# Nanobody changes against a Tenebrionidae Adh short domain containing protein

Target, an Adh short domain containing protein from Tenebrionidae: MKANNINGHIIHINSIFGHNVPNYPNLNVYPASKYAVTALTETLRQELNQLGSKIRITSVSPGLVETELTTLNKKLTPDLKASLEKMPIIKSEDIADGVVYVLSTPEHVQVHELMIKPVGETY

Starting nanobody, numbered sequentially along the chain: QVQLVESGGGLVQAGGTLKLSCAASGSISSLDALAWYRQAPGKQRELVASIILNVLIYYADSVKGRFTISKDNAENTLYLRMNSLKPEDTAVYYCKAEDLRGDDVYEYWGQGTQVTVSS

Co-folded model of the target and the binder:
């Protein structure tokens, strides 16, 4: 982003792990890194404000995304894989549409967070 | 590796309640998938309920609204609370865990606990 000519917009992508405090085995650093991204997003927003910058920053937090399901499905045994395939999910296109909405807001609007979850989610 | 021991089974009248426990020998919070299965006489073993990545909960249609899966990380125990039991719920119930490491999956099974629901 060129600071002199264009006010940029930083988008940090979180997952459901970035907003929950779960005991996730074998993903101990993944949940922590997502919470770190959430905290970094707010810290950076405050620093930009202190510098008088008009650069915007938004945290986008999707629910279970199709790509994450694909990764789990490659590793889980068939019965558990089938159980996941019945869960409500969102597609990468749904996340992209949310990002486009955030980027389309007027320069005076600061969307802090956008959480996108599938209808019928119980997690 | 991880040992799983089920308990809490028994004989109960239809409409009754049981709570199954599955004690793990290691940290349950480090396991990527935890599940309850059941096997009725002469039938294939079927998935009843699961918790995947500590947040993704599934129930088989036959038990939705009646059974609740939960866990206690401090006690290293997985639970299945079974309400409104029916004779069709009669089965051996098994606890299962999966540990996803790299490209491998490690499965752990308990020995099973009998649940019998009388008319």
């Amino acid at each position: 982003m060129k600071a002199n000519n264009i006010n940029g917009h930083i988008i940090h992508i979180n997952s459901i792990f970035g907003h929950n405090v779960p005991n996730y085995p074998n993903l101990n650093v993944y949940p922590a890194s997502k919470y770190a991204v959430t905290a970094l997003t707010e810290t950076l927003r405050q620093e930009l404000n202190q510098l008088g910058s008009k650069i915007r920053i938004t945290s986008v937090s999707p629910g279970l995304v199709e790509t994450e399901l694909t990764t789990l499905n490659k590793k889980l045994t068939p019965d558990l894989k089938a159980s996941l395939e019945k869960m409500p999910i969102i597609k990468s296109e749904d996340i992209a549409d949310g990002v486009v909405y955030v980027l389309s807001t007027p320069e005076h609007v600061q969307v802090h967070e956008l959480m996108i979850k599938p209808v019928g989610e119980t997690y | 590796q991880v040992q799983l021991v089920e308990s809490g089974g028994g004989l109960v009248q239809a409409g009754g309640t049981l709570k199954l426990s599955c004690a793990a020998s290691g940290s349950i919070s480090s396991l990527d998938a935890l599940a309850w299965y059941r096997q009725a006489p002469g039938k294939q073993r079927e998935l009843v309920a699961s918790i995947i990545l500590n947040v993704l909960i599934y129930y088989a249609d036959s038990v939705k609204g009646r059974f609740t899966i939960s866990k206690d990380n401090a006690e290293n125990t997985l639970y299945l609370r079974m309400n409104s039991l029916k004779p069709e719920d009669t089965a051996v119930y098994y606890c299962k865990a999966e540990d996803l490491r790299g490209d491998d999956v490690y499965e752990y099974w308990g020995q099973g606990t009998q649940v019998t629901v009388s008319s």

All structures and outcomes here were computed predictions, with no measurements behind them.

## S30G and D99L

Neither S30 in the binder's CDR1 nor D99 in CDR3 touched the target steadily. With both changed, the predicted verdict was essentially unchanged binding, so the start remained the working design. Neither new residue found a partner, the pose shifted, and binder G102 lost its backbone hydrogen bond to target K75.

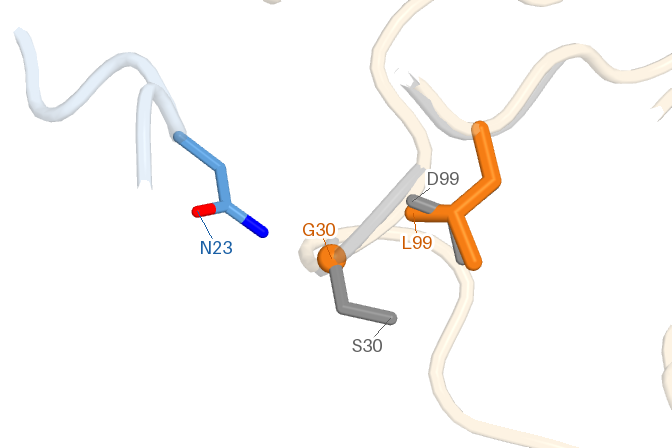
S30G and D99L, with old side chains gray, new ones orange and target N23 blue. The close-ups each come from a single predicted structure, whose polar contacts are dashed; the text goes by what most predictions agree on, which may be fewer bonds.

## L31S and Y58R

L31 in CDR1 had no lasting contact, while Y58 in CDR2 rested against target S83. Prediction placed the variant about level with the working design, and it was dropped. In a shifted pose, R58 hydrogen-bonded to the target's S83 backbone and reached M87, without evident benefit.

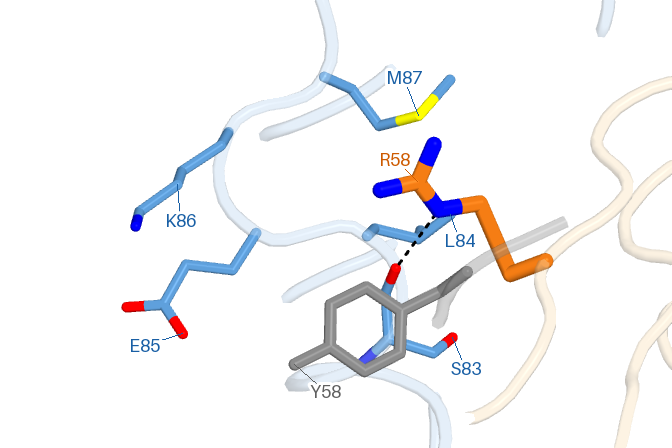
Y58R with target S83 through M87.

## Y58W and L100D

Y58 touched target S83; L100 in CDR3 lay against target K75 and L76, its backbone bonded to N26. Introducing these changes raised predicted affinity, and both were kept.

W58 stayed on target S83, while D100 met K74 and hydrogen-bonded to the K75 backbone. Binder D32 gained a salt bridge to target K74, and binder S50 a hydrogen bond to S83. An acid plausibly suited these lysines, though neither change was tested alone.

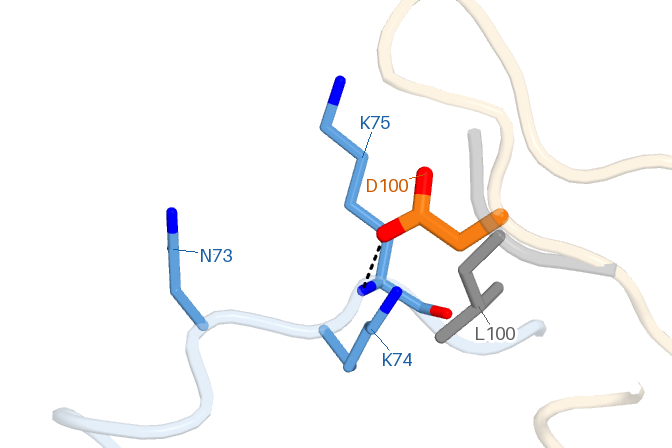
L100D with target N73, K74 and K75.

## I52N and L53A

In CDR2, I52 contacted target L76, L80 and L84, and L53 met target Y24 and L72. The variant's predicted affinity seemed far lower than the working design's, and it was discarded. No reliable pose emerged; a polar amide and a small methyl probably covered this hydrophobic surface poorly.

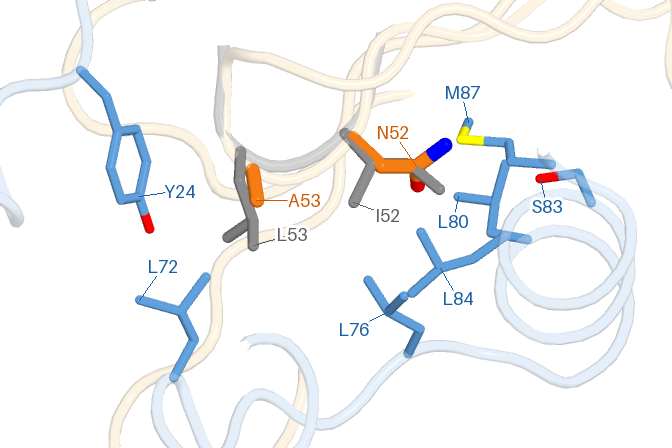
I52N and L53A with target Y24, L72, L76, L80 and L84.

## A33P and L53E

A33 in CDR1 grazed target L76 and L80, while L53 leaned on target Y24 and L72. Modelled binding deteriorated sharply, and the pair was rejected. The binder could not be placed with confidence. Proline may have distorted CDR1, or glutamate may have buried an unpaired charge.

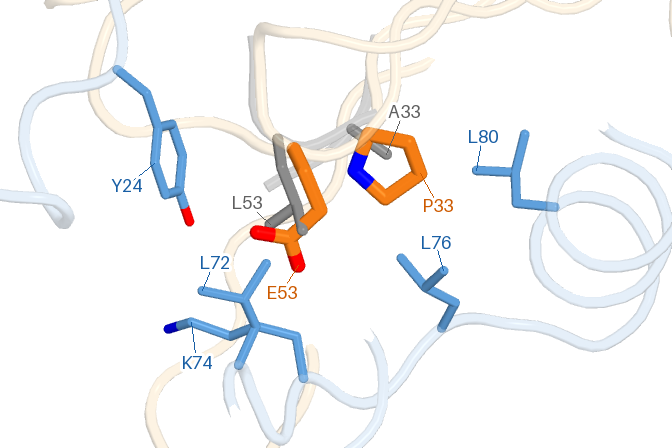
A33P and L53E with target Y24, L72, L76 and L80.

## S50Q and I52L

S50 in CDR2 hydrogen-bonded to target S83, and I52 sat among target L76, L80 and L84. Carrying these changes, the modelled complex appeared far less stable, and neither was retained. With no dependable pose, crowding by glutamine or leucine's different branching remained only possible explanations.

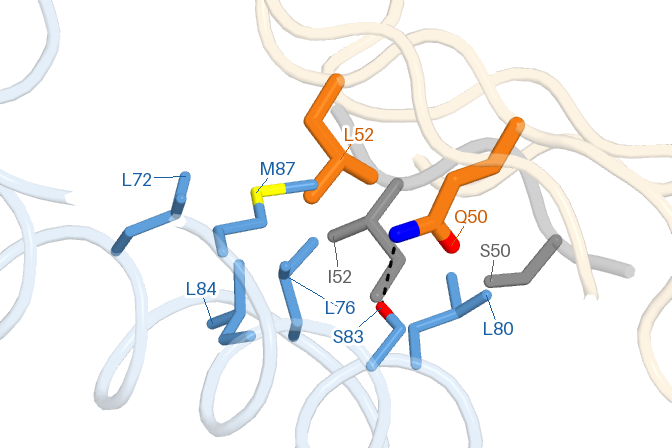
S50Q and I52L with target L76, L80, S83 and L84.

## D32N and K96R

D32 in CDR1 formed a salt bridge with target K74, and K96 in CDR3 hydrogen-bonded to target T77. The computed verdict on this step was impaired binding, so the working design stood.

N32 bonded to the target's K75 backbone instead, while R96 kept T77 and paired with target D79. Losing the K74 bridge, along with hydrogen bonds from binder S50 and D100, may have outweighed the gains.

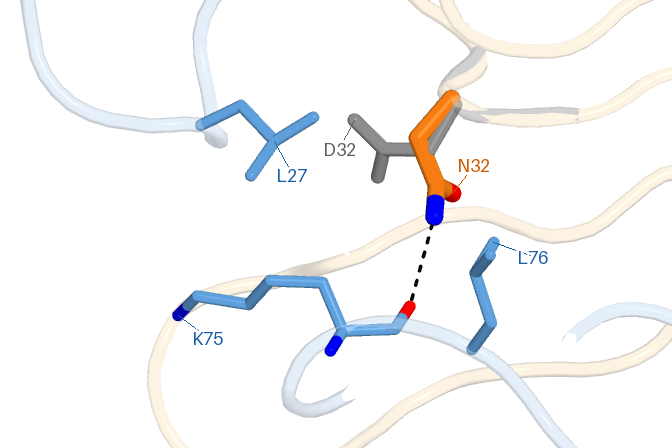
D32N with target L27, K75 and L76.

## D32L and E98L

D32 paired with target K74; E98 in CDR3 hydrogen-bonded to target T77 and touched L80. Prediction placed this variant above the working design, which it replaced.

The pose shifted, setting L32 against target K75 and L76, and L98 against target L76, T77 and L80. Binder Y37 gained a hydrogen bond to target D79. Nonpolar contact around L76 apparently more than repaid the lost polar bonds.

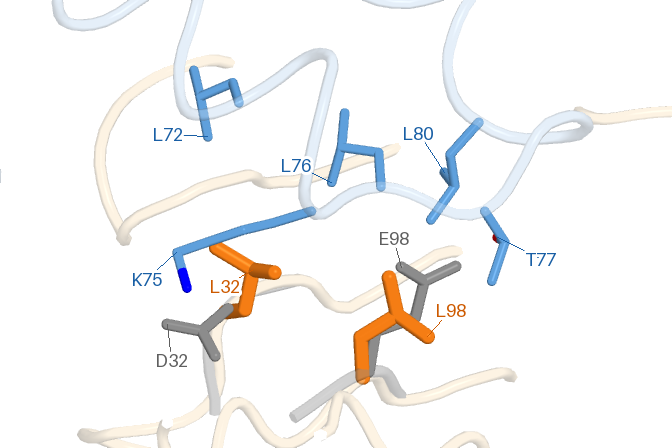
D32L and E98L with target K75, L76, T77 and L80.

## A35Y and G102N

Binder A35 in CDR1 just brushed target L80, and G102 in CDR3 had no steady partner. Introducing the pair greatly lowered predicted affinity, and it was set aside. No trustworthy pose resulted; tyrosine may have been too bulky for the space beside L80.

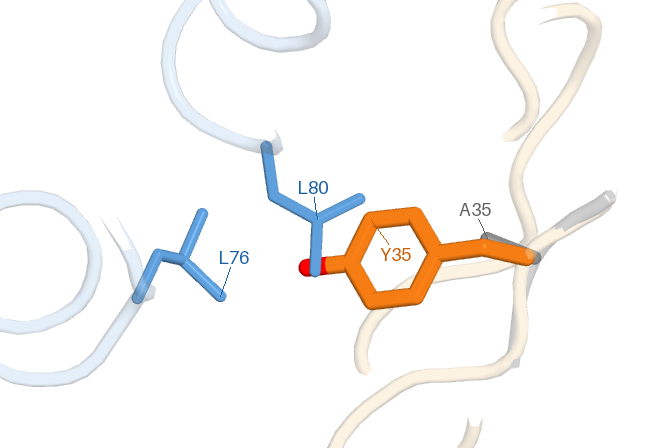
A35Y with target L76 and L80.

## L56G and I57L

In CDR2, L56 contacted target L64, M87 and Y123, while I57 made no consistent contact. Predicted affinity seemed about the same, so the working design stayed. G56 retained only glancing contacts, but L57 touched target T122 and bonded to it through its own backbone, perhaps compensating.

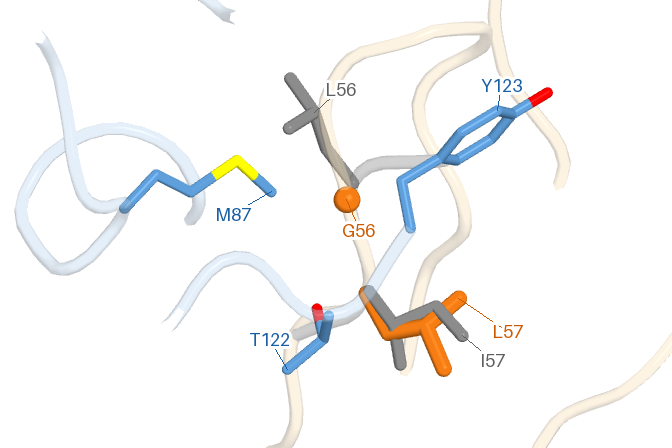
L56G and I57L with target M87, T122 and Y123.

## S30D and L56Q

S30 still lacked a partner, and L56 lay against target L64, M87 and Y123. Modelled binding improved over the working design, and both changes went forward.

In a shifted pose, D30 reached target Y35, while Q56 touched target M87 and P88 and hydrogen-bonded to T122. Binder L32 gained target F17, and binder S50 regained S83. Glutamine's length and polar tip may have suited the target's C-terminal loop, though its share of the gain was not isolated.

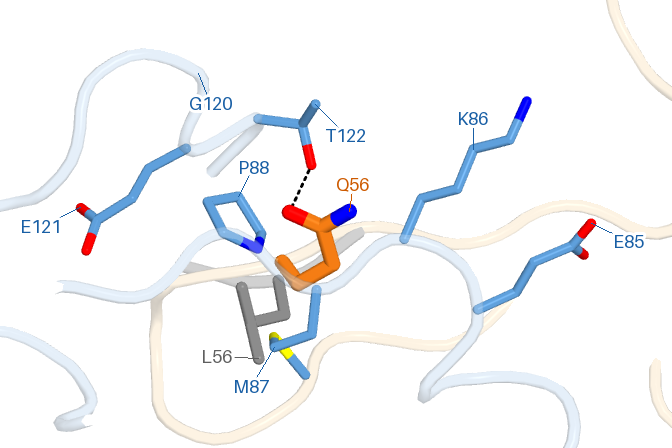
L56Q with target M87, P88 and T122.

## V55G and W58F

V55 in CDR2 touched target E121 and formed backbone-to-backbone hydrogen bonds with T122 and Y123. W58 lay on target A82 and S83, bonding to the A82 backbone. With these changes, the predicted complex appeared much less stable, and both were dropped.

The pose was uncertain. Glycine may have loosened the backbone pairing, and phenylalanine lacked tryptophan's hydrogen-bond donor.

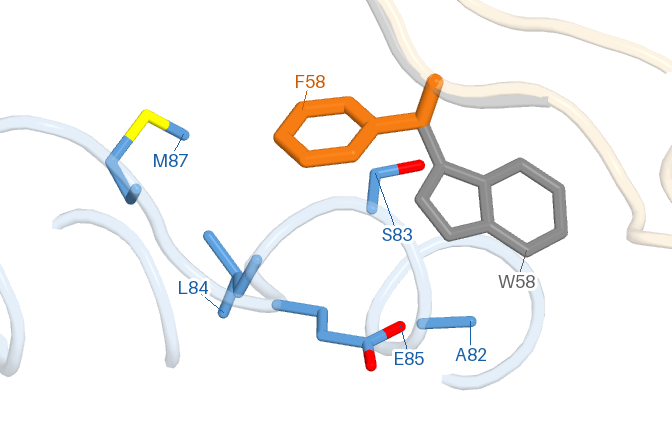
W58F with target A82, S83 and E85.

## L98D and G102L

L98 contacted target L76, T77 and L80, and the G102 backbone was again bonded to target K75. The predicted verdict was little change in binding, and the pair was not adopted. D98 only skimmed target T77 and L80, and L102 had no steady contact, suggesting that neither earlier interaction was essential.

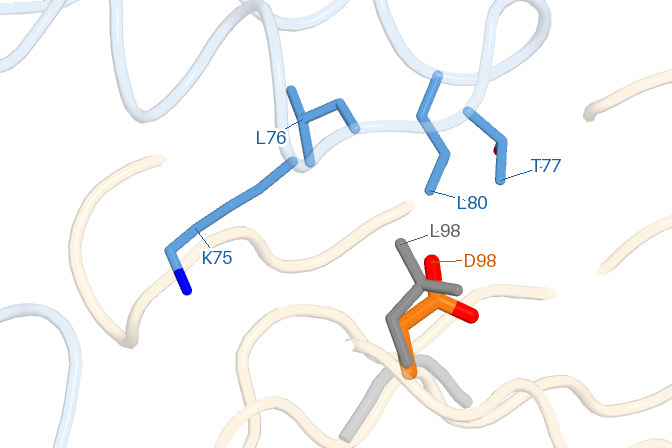
L98D with target L76, T77 and L80.

## D30N and I52N

D30 touched target Y35, while I52 now met target L72, S83 and M87. Computation put the variant far below the working design, and it was rejected. It gave no credible pose, like the earlier I52N variant, hinting that a polar residue fitted poorly at 52.

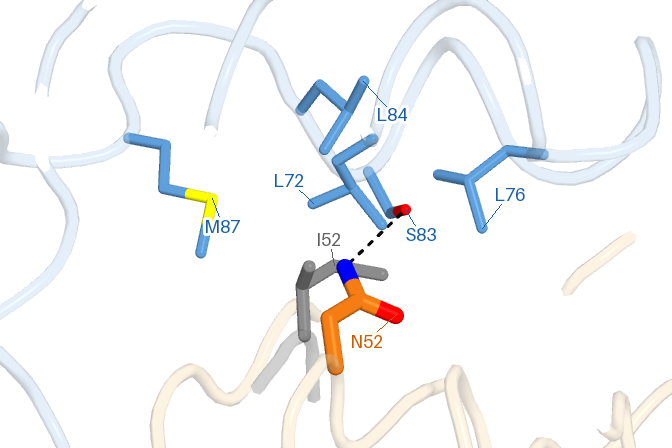
I52N with target L72, S83 and M87.

## D30L and L32Q

D30 rested on target Y35, and L32 on target F17, K75 and L76. Introducing these changes sharply reduced expected affinity, and neither was kept. No pose was reliable. Glutamine may have disrupted the nonpolar contacts at 32, although losing the acid at 30 could also have mattered.

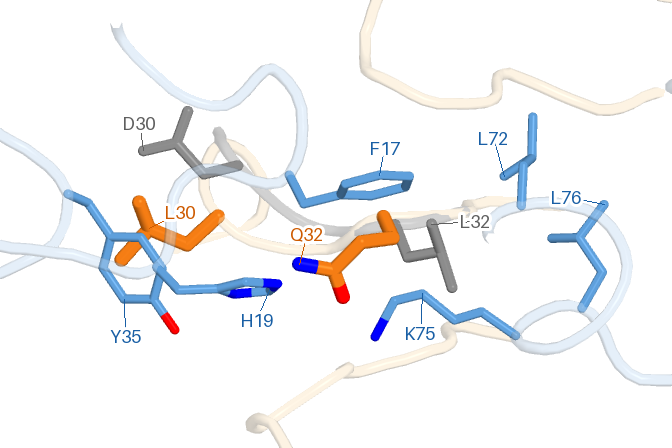
D30L and L32Q with target F17, Y35, K75 and L76.

## K96L and L98Q

K96 hydrogen-bonded to target T77 and formed a salt bridge with D79; L98 touched target L76, T77 and L80. Computed affinity seemed much the same, leaving the working design in place. Both new residues made only faint contact, so the contacts did not explain the tie.

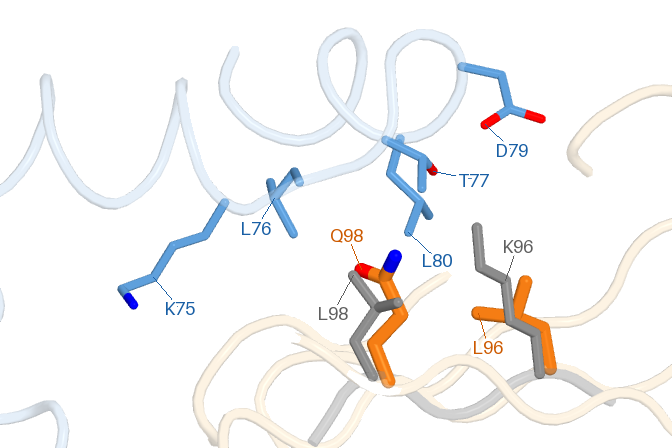
K96L and L98Q with target L76, T77, D79 and L80.

## I57T and V105Q

I57 lay against target T122 and Y123, its backbone bonded to T122, while V105 in CDR3 touched target K75. Predicted binding improved, and the variant became the working design.

T57 kept the backbone bond and added one from its hydroxyl to target T122, while Q105 stayed on K75. Binder Q56 also bonded to the T122 backbone. This fuller network plausibly helped, although the two changes were never separated.

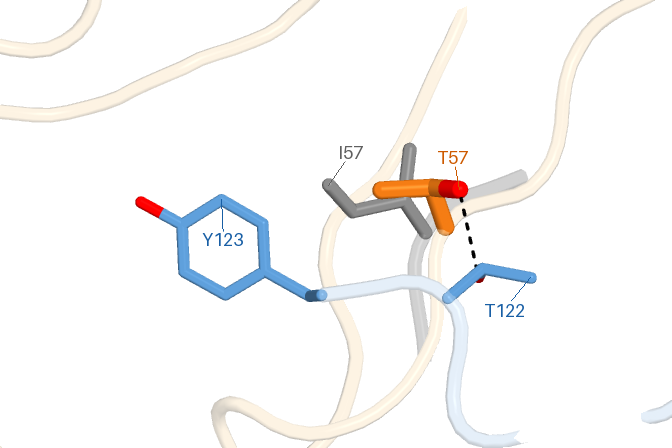
I57T with target T122 and Y123.

## S30D, D32L, L56Q, I57T, Y58W, E98L, L100D and V105Q together

The best design overall carried these changes: QVQLVESGGGLVQAGGTLKLSCAASGSISDLLALAWYRQAPGKQRELVASIILNVQTWYADSVKGRFTISKDNAENTLYLRMNSLKPEDTAVYYCKALDDRGDDQYEYWGQGTQVTVSS

Its predicted binding was far better than the start's, with moderate confidence in the modelled interface.

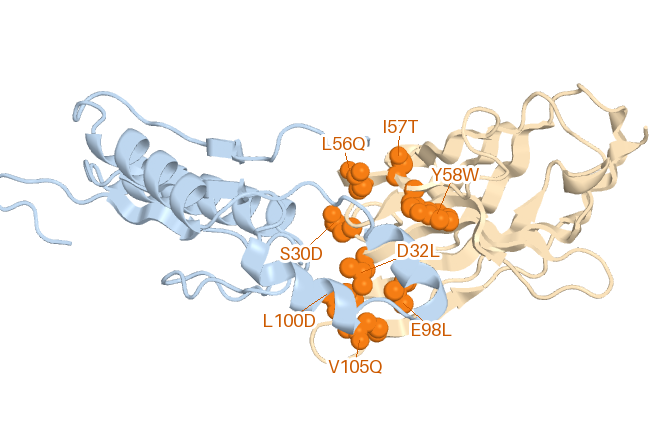
The final complex, with the target pale blue, the binder pale orange and changed side chains as orange spheres.

The predictions favored a binder anchored by CDR2, with hydrophobic I52 and L53 at target L72, supported by L32 against target F17 and L76. At the target's C-terminal T122 and Y123, they favored backbone pairing through V55 and hydrogen-bonding side chains at 56 and 57. The preferred design also had small, polar S50 and aromatic W58 at target S83, an acid at 100 beside target K75, and D30 bonded to target S33. Binder positions 96 and 98 were more forgiving.

Because changes came in pairs, these preferences remained inferences. The predictions argued against replacing I52, shrinking or charging L53, making L32 polar, trimming V55 and W58 together, or placing proline at binder position 33 or bulk at 35 or 50.